# Nanobody design against an Acinetobacter YraN family protein

Target, the YraN family protein: MMWDTKKIGLWGEATALSYLEQNGFKRLQTRYCSRYGEIDLIVEGNGTILFVEVKVRRSLRYGNASESITITKQRKIIKTAYVFLQEYPVYESYDLRFDAICIQIKQQVAKPILQDFSLLNYDLEWIQDAFNLDEV

Starting nanobody, numbered sequentially along the chain: QVQLVESGGGLVQAEGSLRLSCLVSGDIYILLYVGWYRQAPGKQREFVARIVVDDNKKYADSVRGRFTISKDNSKKTLYLQMGSLQPEDTAVYYCRLRGTRAYWGQGTQVTVSS

The predicted pose of the binder on its target:
Amino acid sequence: MMWDTKKIGLWGEATALSYLEQNGFKRLQTRYCSRYGEIDLIVEGNGTILFVEVKVRRSLRYGNASESITITKQRKIIKTAYVFLQEYPVYESYDLRFDAICIQIKQQVAKPILQDFSLLNYDLEWIQDAFNLDEV
Amino acid sequence: QVQLVESGGGLVQAEGSLRLSCLVSGDIYILLYVGWYRQAPGKQREFVARIVVDDNKKYADSVRGRFTISKDNSKKTLYLQMGSLQPEDTAVYYCRLRGTRAYWGQGTQVTVSS
């Protein structure tokens, strides 16, 4: 009720990006758009580009957020990743990987004036190779 | 695993035509980022033509208007139709598929005599 869906999404993306940066990846783009779709985060490290879908779950009824990337969504992400490679040819030699980061908020009890997202309790799951480009 | 096999090269006289084919094998159903490169003796490999996603085609300036790239997803085959061939088109032509990494074919020789 007091949670702005847009603000929670922004917090989730920032949280996921910070996690990836702590794991040695560097930000290339956030919310990269093409006519096919959008990629939440694009980061690079060790000759690899990660195209990352970020999902934030606020409900405690479902523990598995990682299984929701449909084949249709996967194809939109892949097409958008190829638009990115056309725009930034310096990355032509990089390996490509498609990951998901799922963030489960643990504080379901109403916090009607929670203005500081840094106080949220959450679990973060990084799913590497959530789907494989060579099997599309 | 992804493998690419080029065919259709050969010797042709100037102003002639050739059609190259590249058969892609593996668990790929749609060719989304595929292209042709060429390498003449003593030169660096250079871009010729590329298709990205839904028929977004790009050509090197030196071949634009003379070469046509196309694909057939049901046959998993990439094509290069080469027309108005000139001796400077002589090279080994390579097929490239961009998947998780770049995959290359072995190349097919095209020789254009004057």

Every structure and binding outcome here is computed, and none has been measured.

## CDR2 and CDR3 at the target's helices

The first variant combines V52I and N56Y in CDR2 with R98F in CDR3. Val52 rests against the target's Gln86, which Asn56 only grazes. Arg98 lies against target Leu85 and Leu96 and hydrogen-bonds to Tyr82 and the backbone of Glu92 and Tyr94. Against the target, these mutations make for a far worse predicted binder, with no reliable binding arrangement. Phenylalanine cannot supply arginine's side-chain hydrogen bonds, a plausible cause, though the other mutations may contribute.

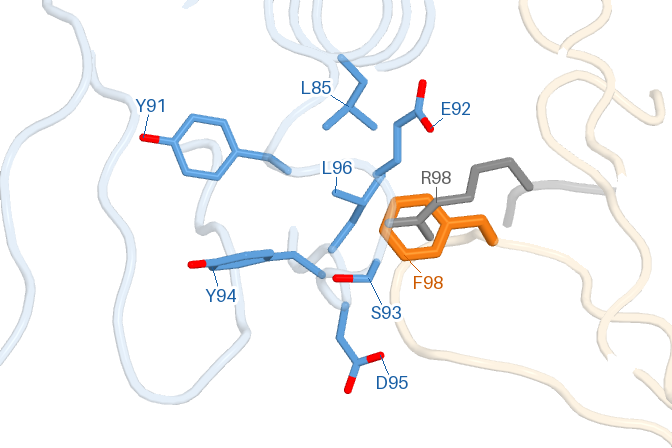
R98F near target Leu85, Glu92, Tyr94 and Leu96, with the old side chain gray, the new one orange and the target's residues blue. Dashes in these pictures mark polar contacts in a single prediction; some don't hold up in repeat predictions, and the text doesn't count them.

## The target's C-terminal loop

Y29K and L31F in CDR1 come with G99K in CDR3. Tyr29 shares a backbone hydrogen bond with target Val136, Leu31 has no stable partner, and Gly99 brushes target Tyr82, Leu96, Leu133 and Asp134. With these mutations, the binder is predicted to bind more tightly, and this becomes the working design. Lys29 leans on Val136, Phe31 finds no stable partner, and Lys99 forms a salt bridge with Asp134. That charge pair is the likeliest source of the gain, although it is not tested alone.

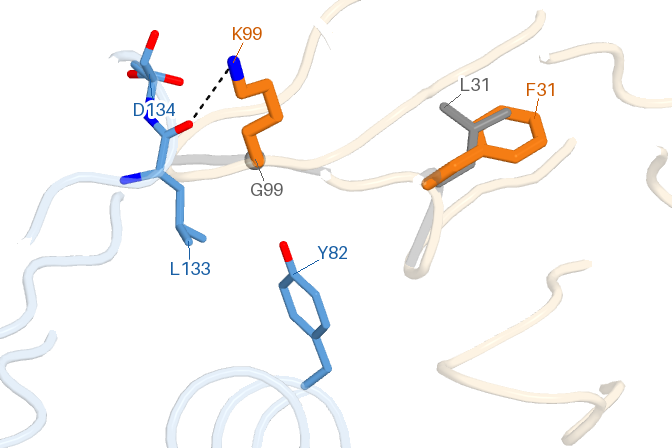
G99K and L31F with target Tyr82, Leu133 and Asp134.

The next variant carries K29Y, K99R and T100S. Lys29 touches target Val136, Lys99 pairs with Asp134, and Thr100 contacts Leu133 while bonding backbone to backbone with Leu96. Relative to the working design, it probably binds worse in the model and is set aside. Arg99 keeps the salt bridge and Ser100 adds hydrogen bonds to Asp134, but Tyr29 loses Val136 and position 100 loses Leu133. The added polar contacts may not repay the lost packing.

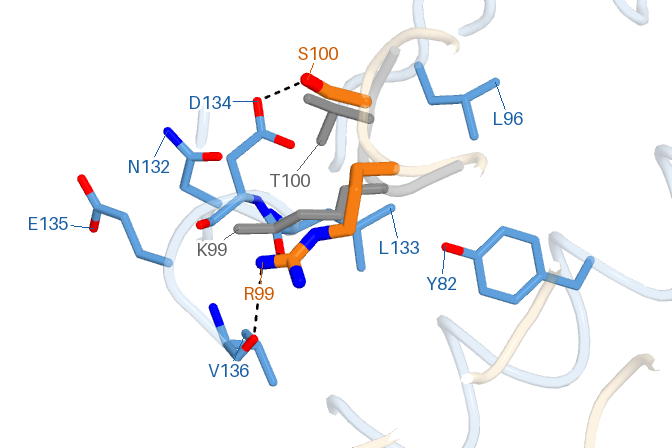
T100S and K99R beside target Leu96, Leu133 and Asp134.

I30L, K58Q and T100E follow. Ile30 in CDR1 touches target Tyr82 and Leu133, Lys58 in CDR2 lies against Gln86, and Thr100 meets Leu96 and Leu133. Together they make for a better predicted binder, the new working design. Leu30 keeps Leu133, and Gln58 hydrogen-bonds to Tyr82. Glu100 retains the backbone bond, lies along Leu96, Phe98, Asn132 and Leu133, and hydrogen-bonds to the Leu133 backbone. The binder's unchanged Leu32 also gains target Ile78, Ala81 and Leu96. This broader burial may outweigh placing Glu100 near the like-charged Asp134.

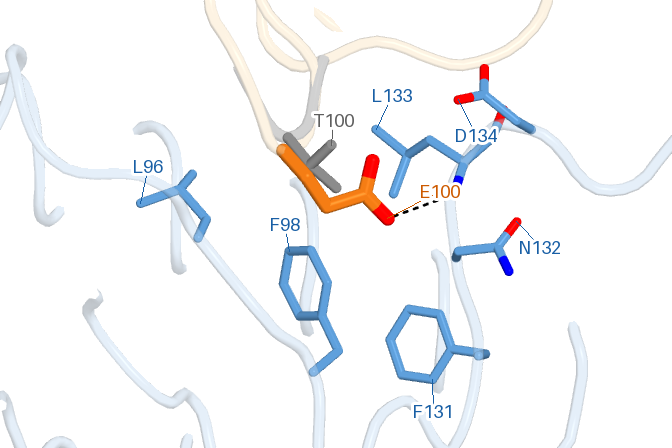
T100E among target Leu96, Phe98, Asn132, Leu133 and Asp134.

## CDR1 and the surface around target Tyr82

L30M and F31P are joined by R101Q in CDR3. Leu30 contacts target Leu133, Phe31 skims Ile78 and Leu133, and Arg101 skims Asp95. With these mutations, the modelled binder appears to bind far less tightly. Gln101 still skims Asp95, but neither Met30 nor Pro31 holds the target. The nanobody shifts, and its Leu32 loses target Ile78, Ala81 and Leu96. Proline restricts the backbone and may reshape the loop that positions Leu32.

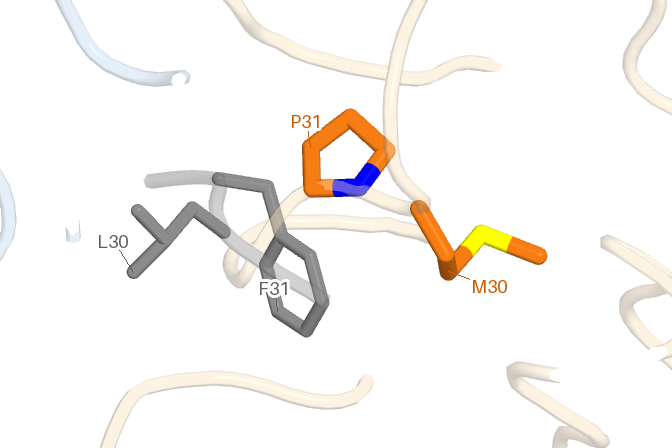
L30M and F31P, with the old binder overlaid on the new pose and no target residue near enough to draw.

Another variant makes F31Y, L32F and E100L. Phe31 is peripheral, Leu32 sits among target Ile78, Ala81, Tyr82 and Leu96, and Glu100 spans the Leu96 strand and the Leu133 loop. Relative to the working design, predicted binding is far worse, and no dependable complex emerges. A phenyl ring may be too bulky for the Leu32 site, while leucine at 100 cannot make a side-chain hydrogen bond.

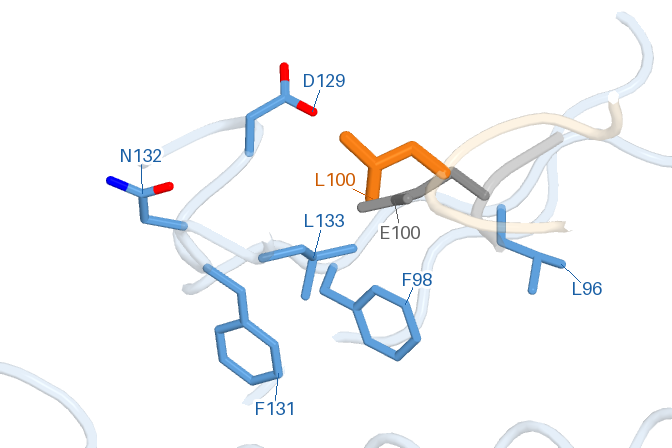
E100L near target Leu96, Phe98, Asn132 and Leu133.

V52I is next paired with K57L in CDR2 and A102G in CDR3. Val52 now rests on target Tyr82, while Lys57 and Ala102 have no lasting contacts. These make for an essentially unchanged predicted binder, so the working design stays. Ile52 keeps Tyr82, and Leu57 and Gly102 remain uninvolved. There seems to be room for an extra carbon at 52, which suggests that V52I was not the main problem in the first variant.

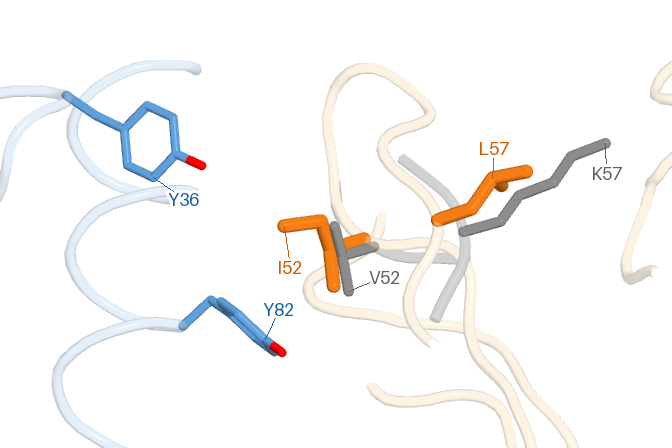
V52I and K57L with target Tyr36 and Tyr82.

L32F returns with R50E in CDR2 and E100K. Leu32 occupies its hydrophobic site, Arg50 hydrogen-bonds to target Gln86, and Glu100 lies along Leu96 and Leu133. With this set, the binder is expected to bind far less tightly. Glu50 still bonds to Gln86, but the nanobody moves, Phe32 reaches only Lys79 and Tyr82, and Lys100 makes only glancing contacts. Lysine might seem suited to the nearby Asp134, yet no salt bridge forms, so fit may matter more than charge here.

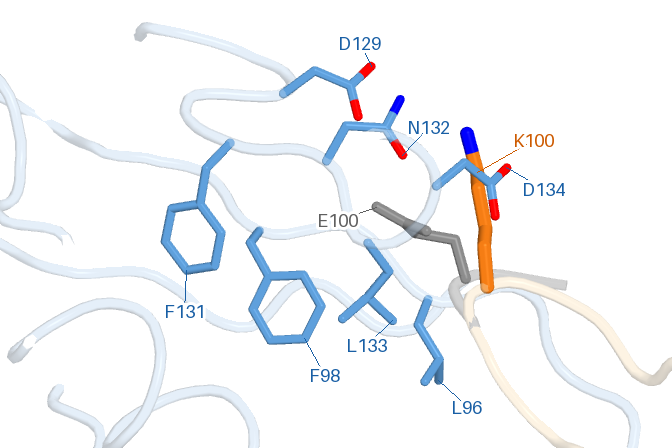
E100K near target Leu96, Phe98, Leu133 and Asp134.

L30V, F31V and Y33V all fall in CDR1. Leu30 touches target Leu133, Phe31 is marginal, and Tyr33 lies against Tyr82 and Glu92, hydrogen-bonding to the latter. Compared with the working design, the variant probably binds far worse in the model. Val33 keeps only Tyr82, Val30 and Val31 contribute little, and the binder's Leu32 loses much of its site as the pose changes. The valines are probably too short, and Val33 has no hydroxyl for Glu92.

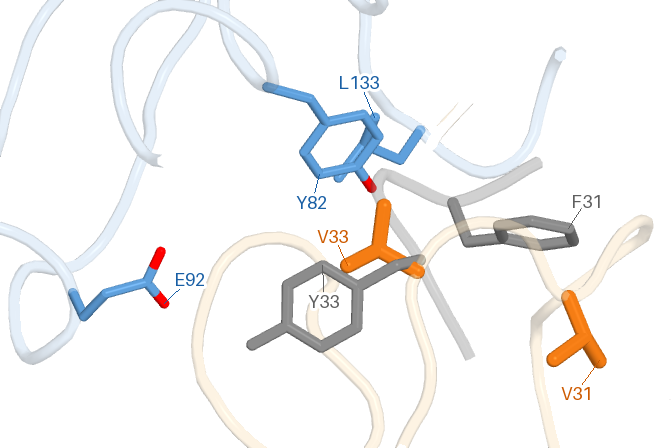
Y33V and F31V with target Tyr82, Glu92 and Leu133.

## CDR3 along the target's strand, and its neighbours

R50Y and D54T in CDR2 accompany E100L. Arg50 bonds to target Gln86, Asp54 touches Lys79, and Glu100 bonds to the backbone of Leu96 and Leu133. These make for a far worse predicted binder. Tyr50 keeps the Gln86 bond and adds Tyr82, Thr54 touches Tyr36 and Lys79, and Leu100 preserves the packing and the Leu96 bond. However, the bond from position 100 to Leu133 disappears, as does the salt bridge from binder Arg98 to target Glu92. Those losses may matter, but the contacts do not fully explain so large a drop.

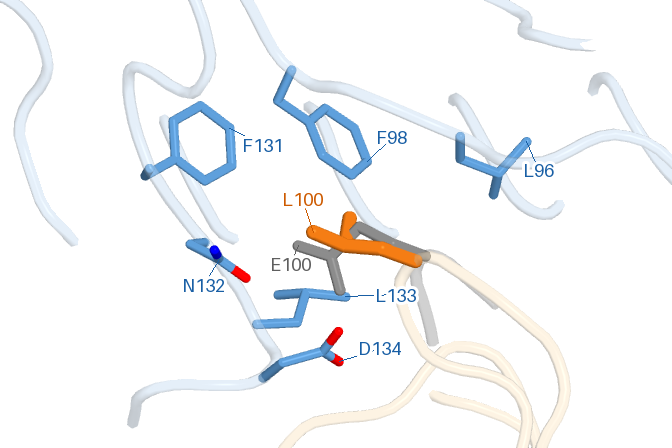
E100L among target Leu96, Phe98, Asn132, Leu133 and Asp134.

L32Q, R98G and K99R alter both CDR1 and CDR3. Leu32 contacts the target's Tyr82 helix, Arg98 pairs with Glu92 and bonds to nearby backbone, and Lys99 holds Leu133 and Asp134. With these mutations, the binder is predicted to bind far less tightly and has no credible placement. Arg99 kept the salt bridge earlier, so suspicion falls more on a polar glutamine in a hydrophobic site and on removing the Arg98 side chain.

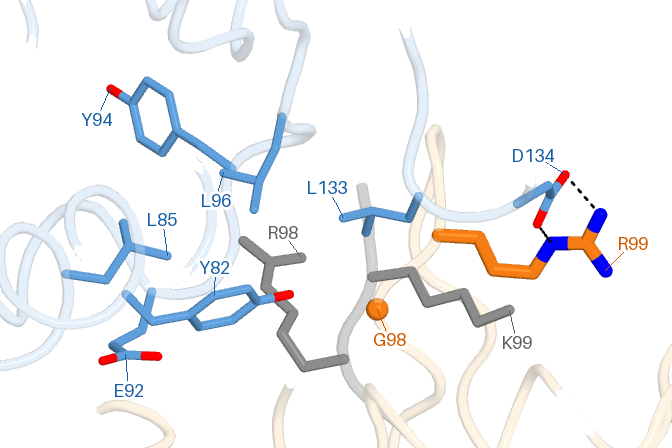
K99R and R98G near target Glu92, Tyr94, Leu96, Leu133 and Asp134.

L32I, V52I and R98K each keep the side chain's chemical class. Leu32 and Val52 share target Tyr82, with Leu32 also reaching Ile78, Ala81 and Leu96, while Arg98 engages Glu92, Tyr94 and Leu96. Relative to the working design, modelled binding is far worse. The nanobody repositions, Ile32 retains only Tyr82, and Ile52 moves to Gln86. Lys98 keeps the backbone hydrogen bonds but lacks the Glu92 salt bridge. Since V52I was tolerated before, exact shape at 32 or 98 probably matters.

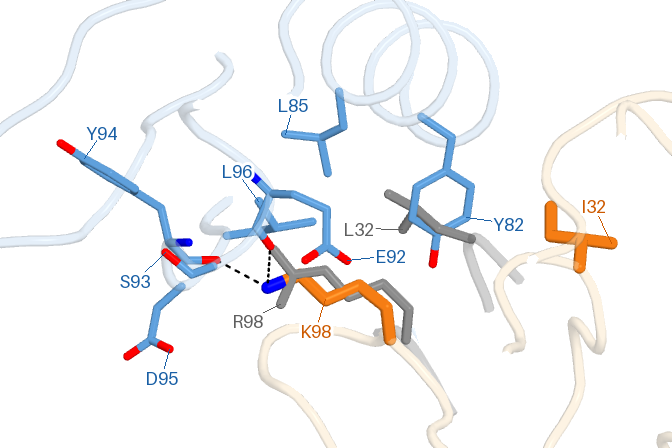
R98K and L32I with target Tyr82, Glu92, Tyr94 and Leu96.

Y33L, E100Q and R101N come next. Tyr33 meets target Tyr82 and Glu92, Glu100 spans Leu96 and Leu133, and Arg101 grazes Asp95. They make for a far worse predicted binder, whose position on the target is uncertain. Leu33 cannot hydrogen-bond to Glu92, which may contribute. Gln100 keeps glutamate's shape without the charge near Asp134, but any benefit is invisible in this combination.

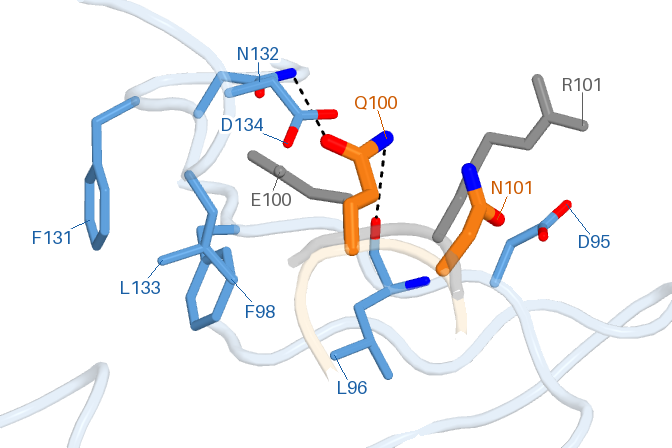
E100Q and R101N near target Asp95, Leu96, Leu133 and Asp134.

## The helical face from target Ile78 to Glu92

V53Q and Q58I in CDR2 are combined with R98W. Val53 lies against target Ile78 and Lys79, Gln58 bonds to Tyr82, and Arg98 pairs with Glu92. With these mutations, the binder is expected to bind far less tightly, and no trustworthy arrangement is found. Gln53 makes a nonpolar contact point polar, Ile58 cannot form the Tyr82 bond, and Trp98 is bulky and uncharged. Any of these could be responsible.

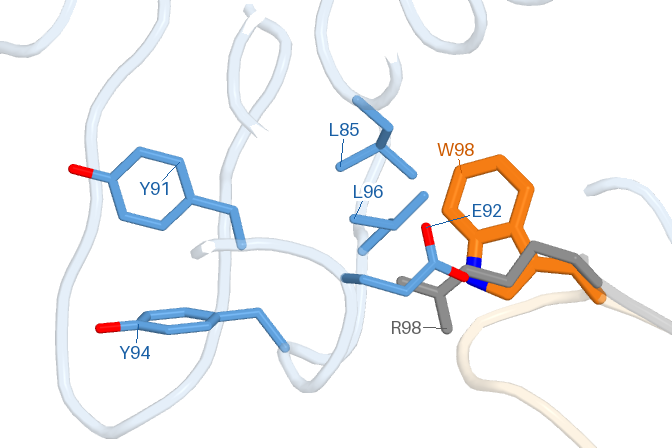
R98W near target Leu85, Glu92, Tyr94 and Leu96, with the variant overlaid on the earlier design's pose.

Y33D, R50Y and D54E change residues that hold target Tyr82 and Glu92, Gln86, and Lys79, respectively. Compared with the working design, the variant probably binds far worse in the model. Glu54 gains a salt bridge with Lys79, Tyr50 touches Gln86, and Asp33 keeps Tyr82 but bonds to Gln86 instead of Glu92. The binder slides, and its Leu32 loses target Ile78 and Ala81. Repulsion between Asp33 and Glu92 may drive the move.

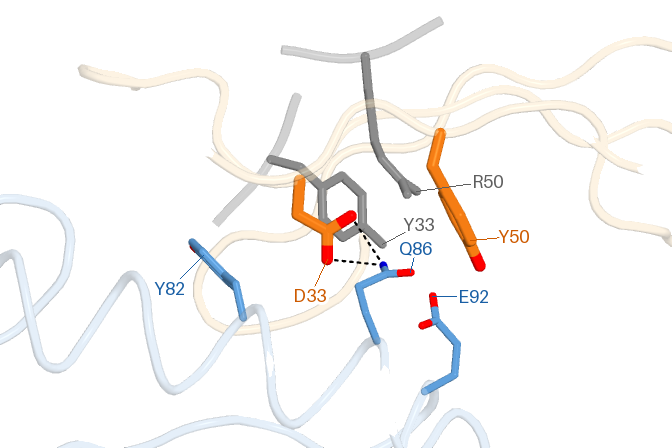
Y33D and R50Y with target Tyr82, Gln86 and Glu92.

L32N, R98K and E100L replace the binder's contacts with the target's Tyr82 helix, Glu92 and Leu96 strand. They make for a far worse predicted binder. The nanobody settles differently, with all the new side chains only brushing the target, and its Tyr33 loses target Glu92. Weakening the hydrophobic and polar anchors together probably leaves too little to fix the orientation.

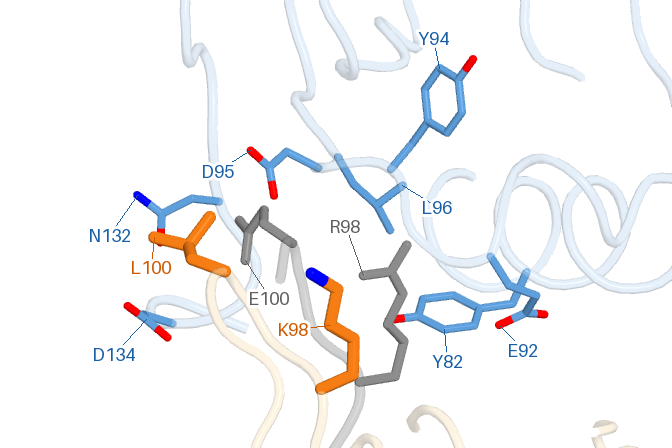
E100L and R98K near target Glu92, Tyr94, Leu96 and Asp134.

## The resulting design

The best design carries Y29K, I30L, L31F, K58Q, G99K and T100E. It is predicted to bind far better than the starting nanobody, and its interface is modelled with confidence.

Final sequence: QVQLVESGGGLVQAEGSLRLSCLVSGDIKLFLYVGWYRQAPGKQREFVARIVVDDNKQYADSVRGRFTISKDNSKKTLYLQMGSLQPEDTAVYYCRLRKERAYWGQGTQVTVSS

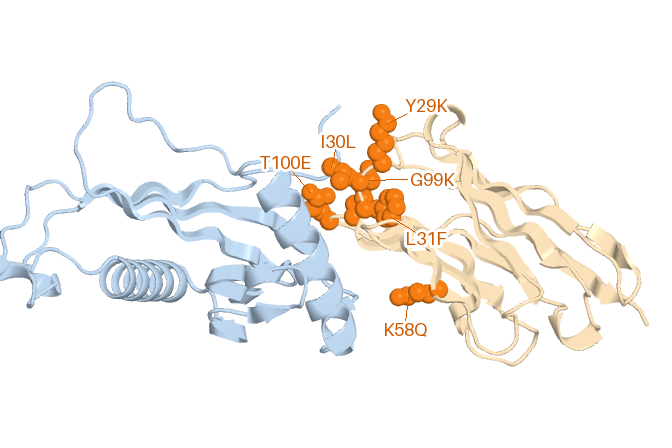
The final complex, with the target pale blue, the binder pale orange and the side chains that differ from the start as orange spheres.

## What the target wants

Every variant changes several residues, so single-position preferences are inferences. On the helical face, the predictions favor leucine at binder position 32, fitted among target Ile78, Ala81, Tyr82 and Leu96. They also favor Tyr33 and Arg98, which together with binder Arg96 engage target Glu92.

Along the target's strand and C-terminal loop, they favor a positive residue at 99 for Asp134, with lysine in the best design. Glutamate suits 100, where it combines packing with hydrogen bonds to the target backbone, and binder Leu30 also covers target Leu133.

In CDR2, the favored set is Arg50 for target Gln86, Gln58 for Tyr82, and Val53 and Asp54 for the Ile78 and Lys79 patch. Valine or isoleucine appears acceptable at 52, and positions 57 and 102 tolerate the changes tried.

The predictions argue against replacing Leu32, Tyr33, Arg98 or Glu100, since every variant that does so fares far worse, even when the replacements are similar residues. Proline at 31 also looks risky. Above all, they discourage gaining a salt bridge or hydrogen bond at the cost of pulling Leu32 out of its hydrophobic site.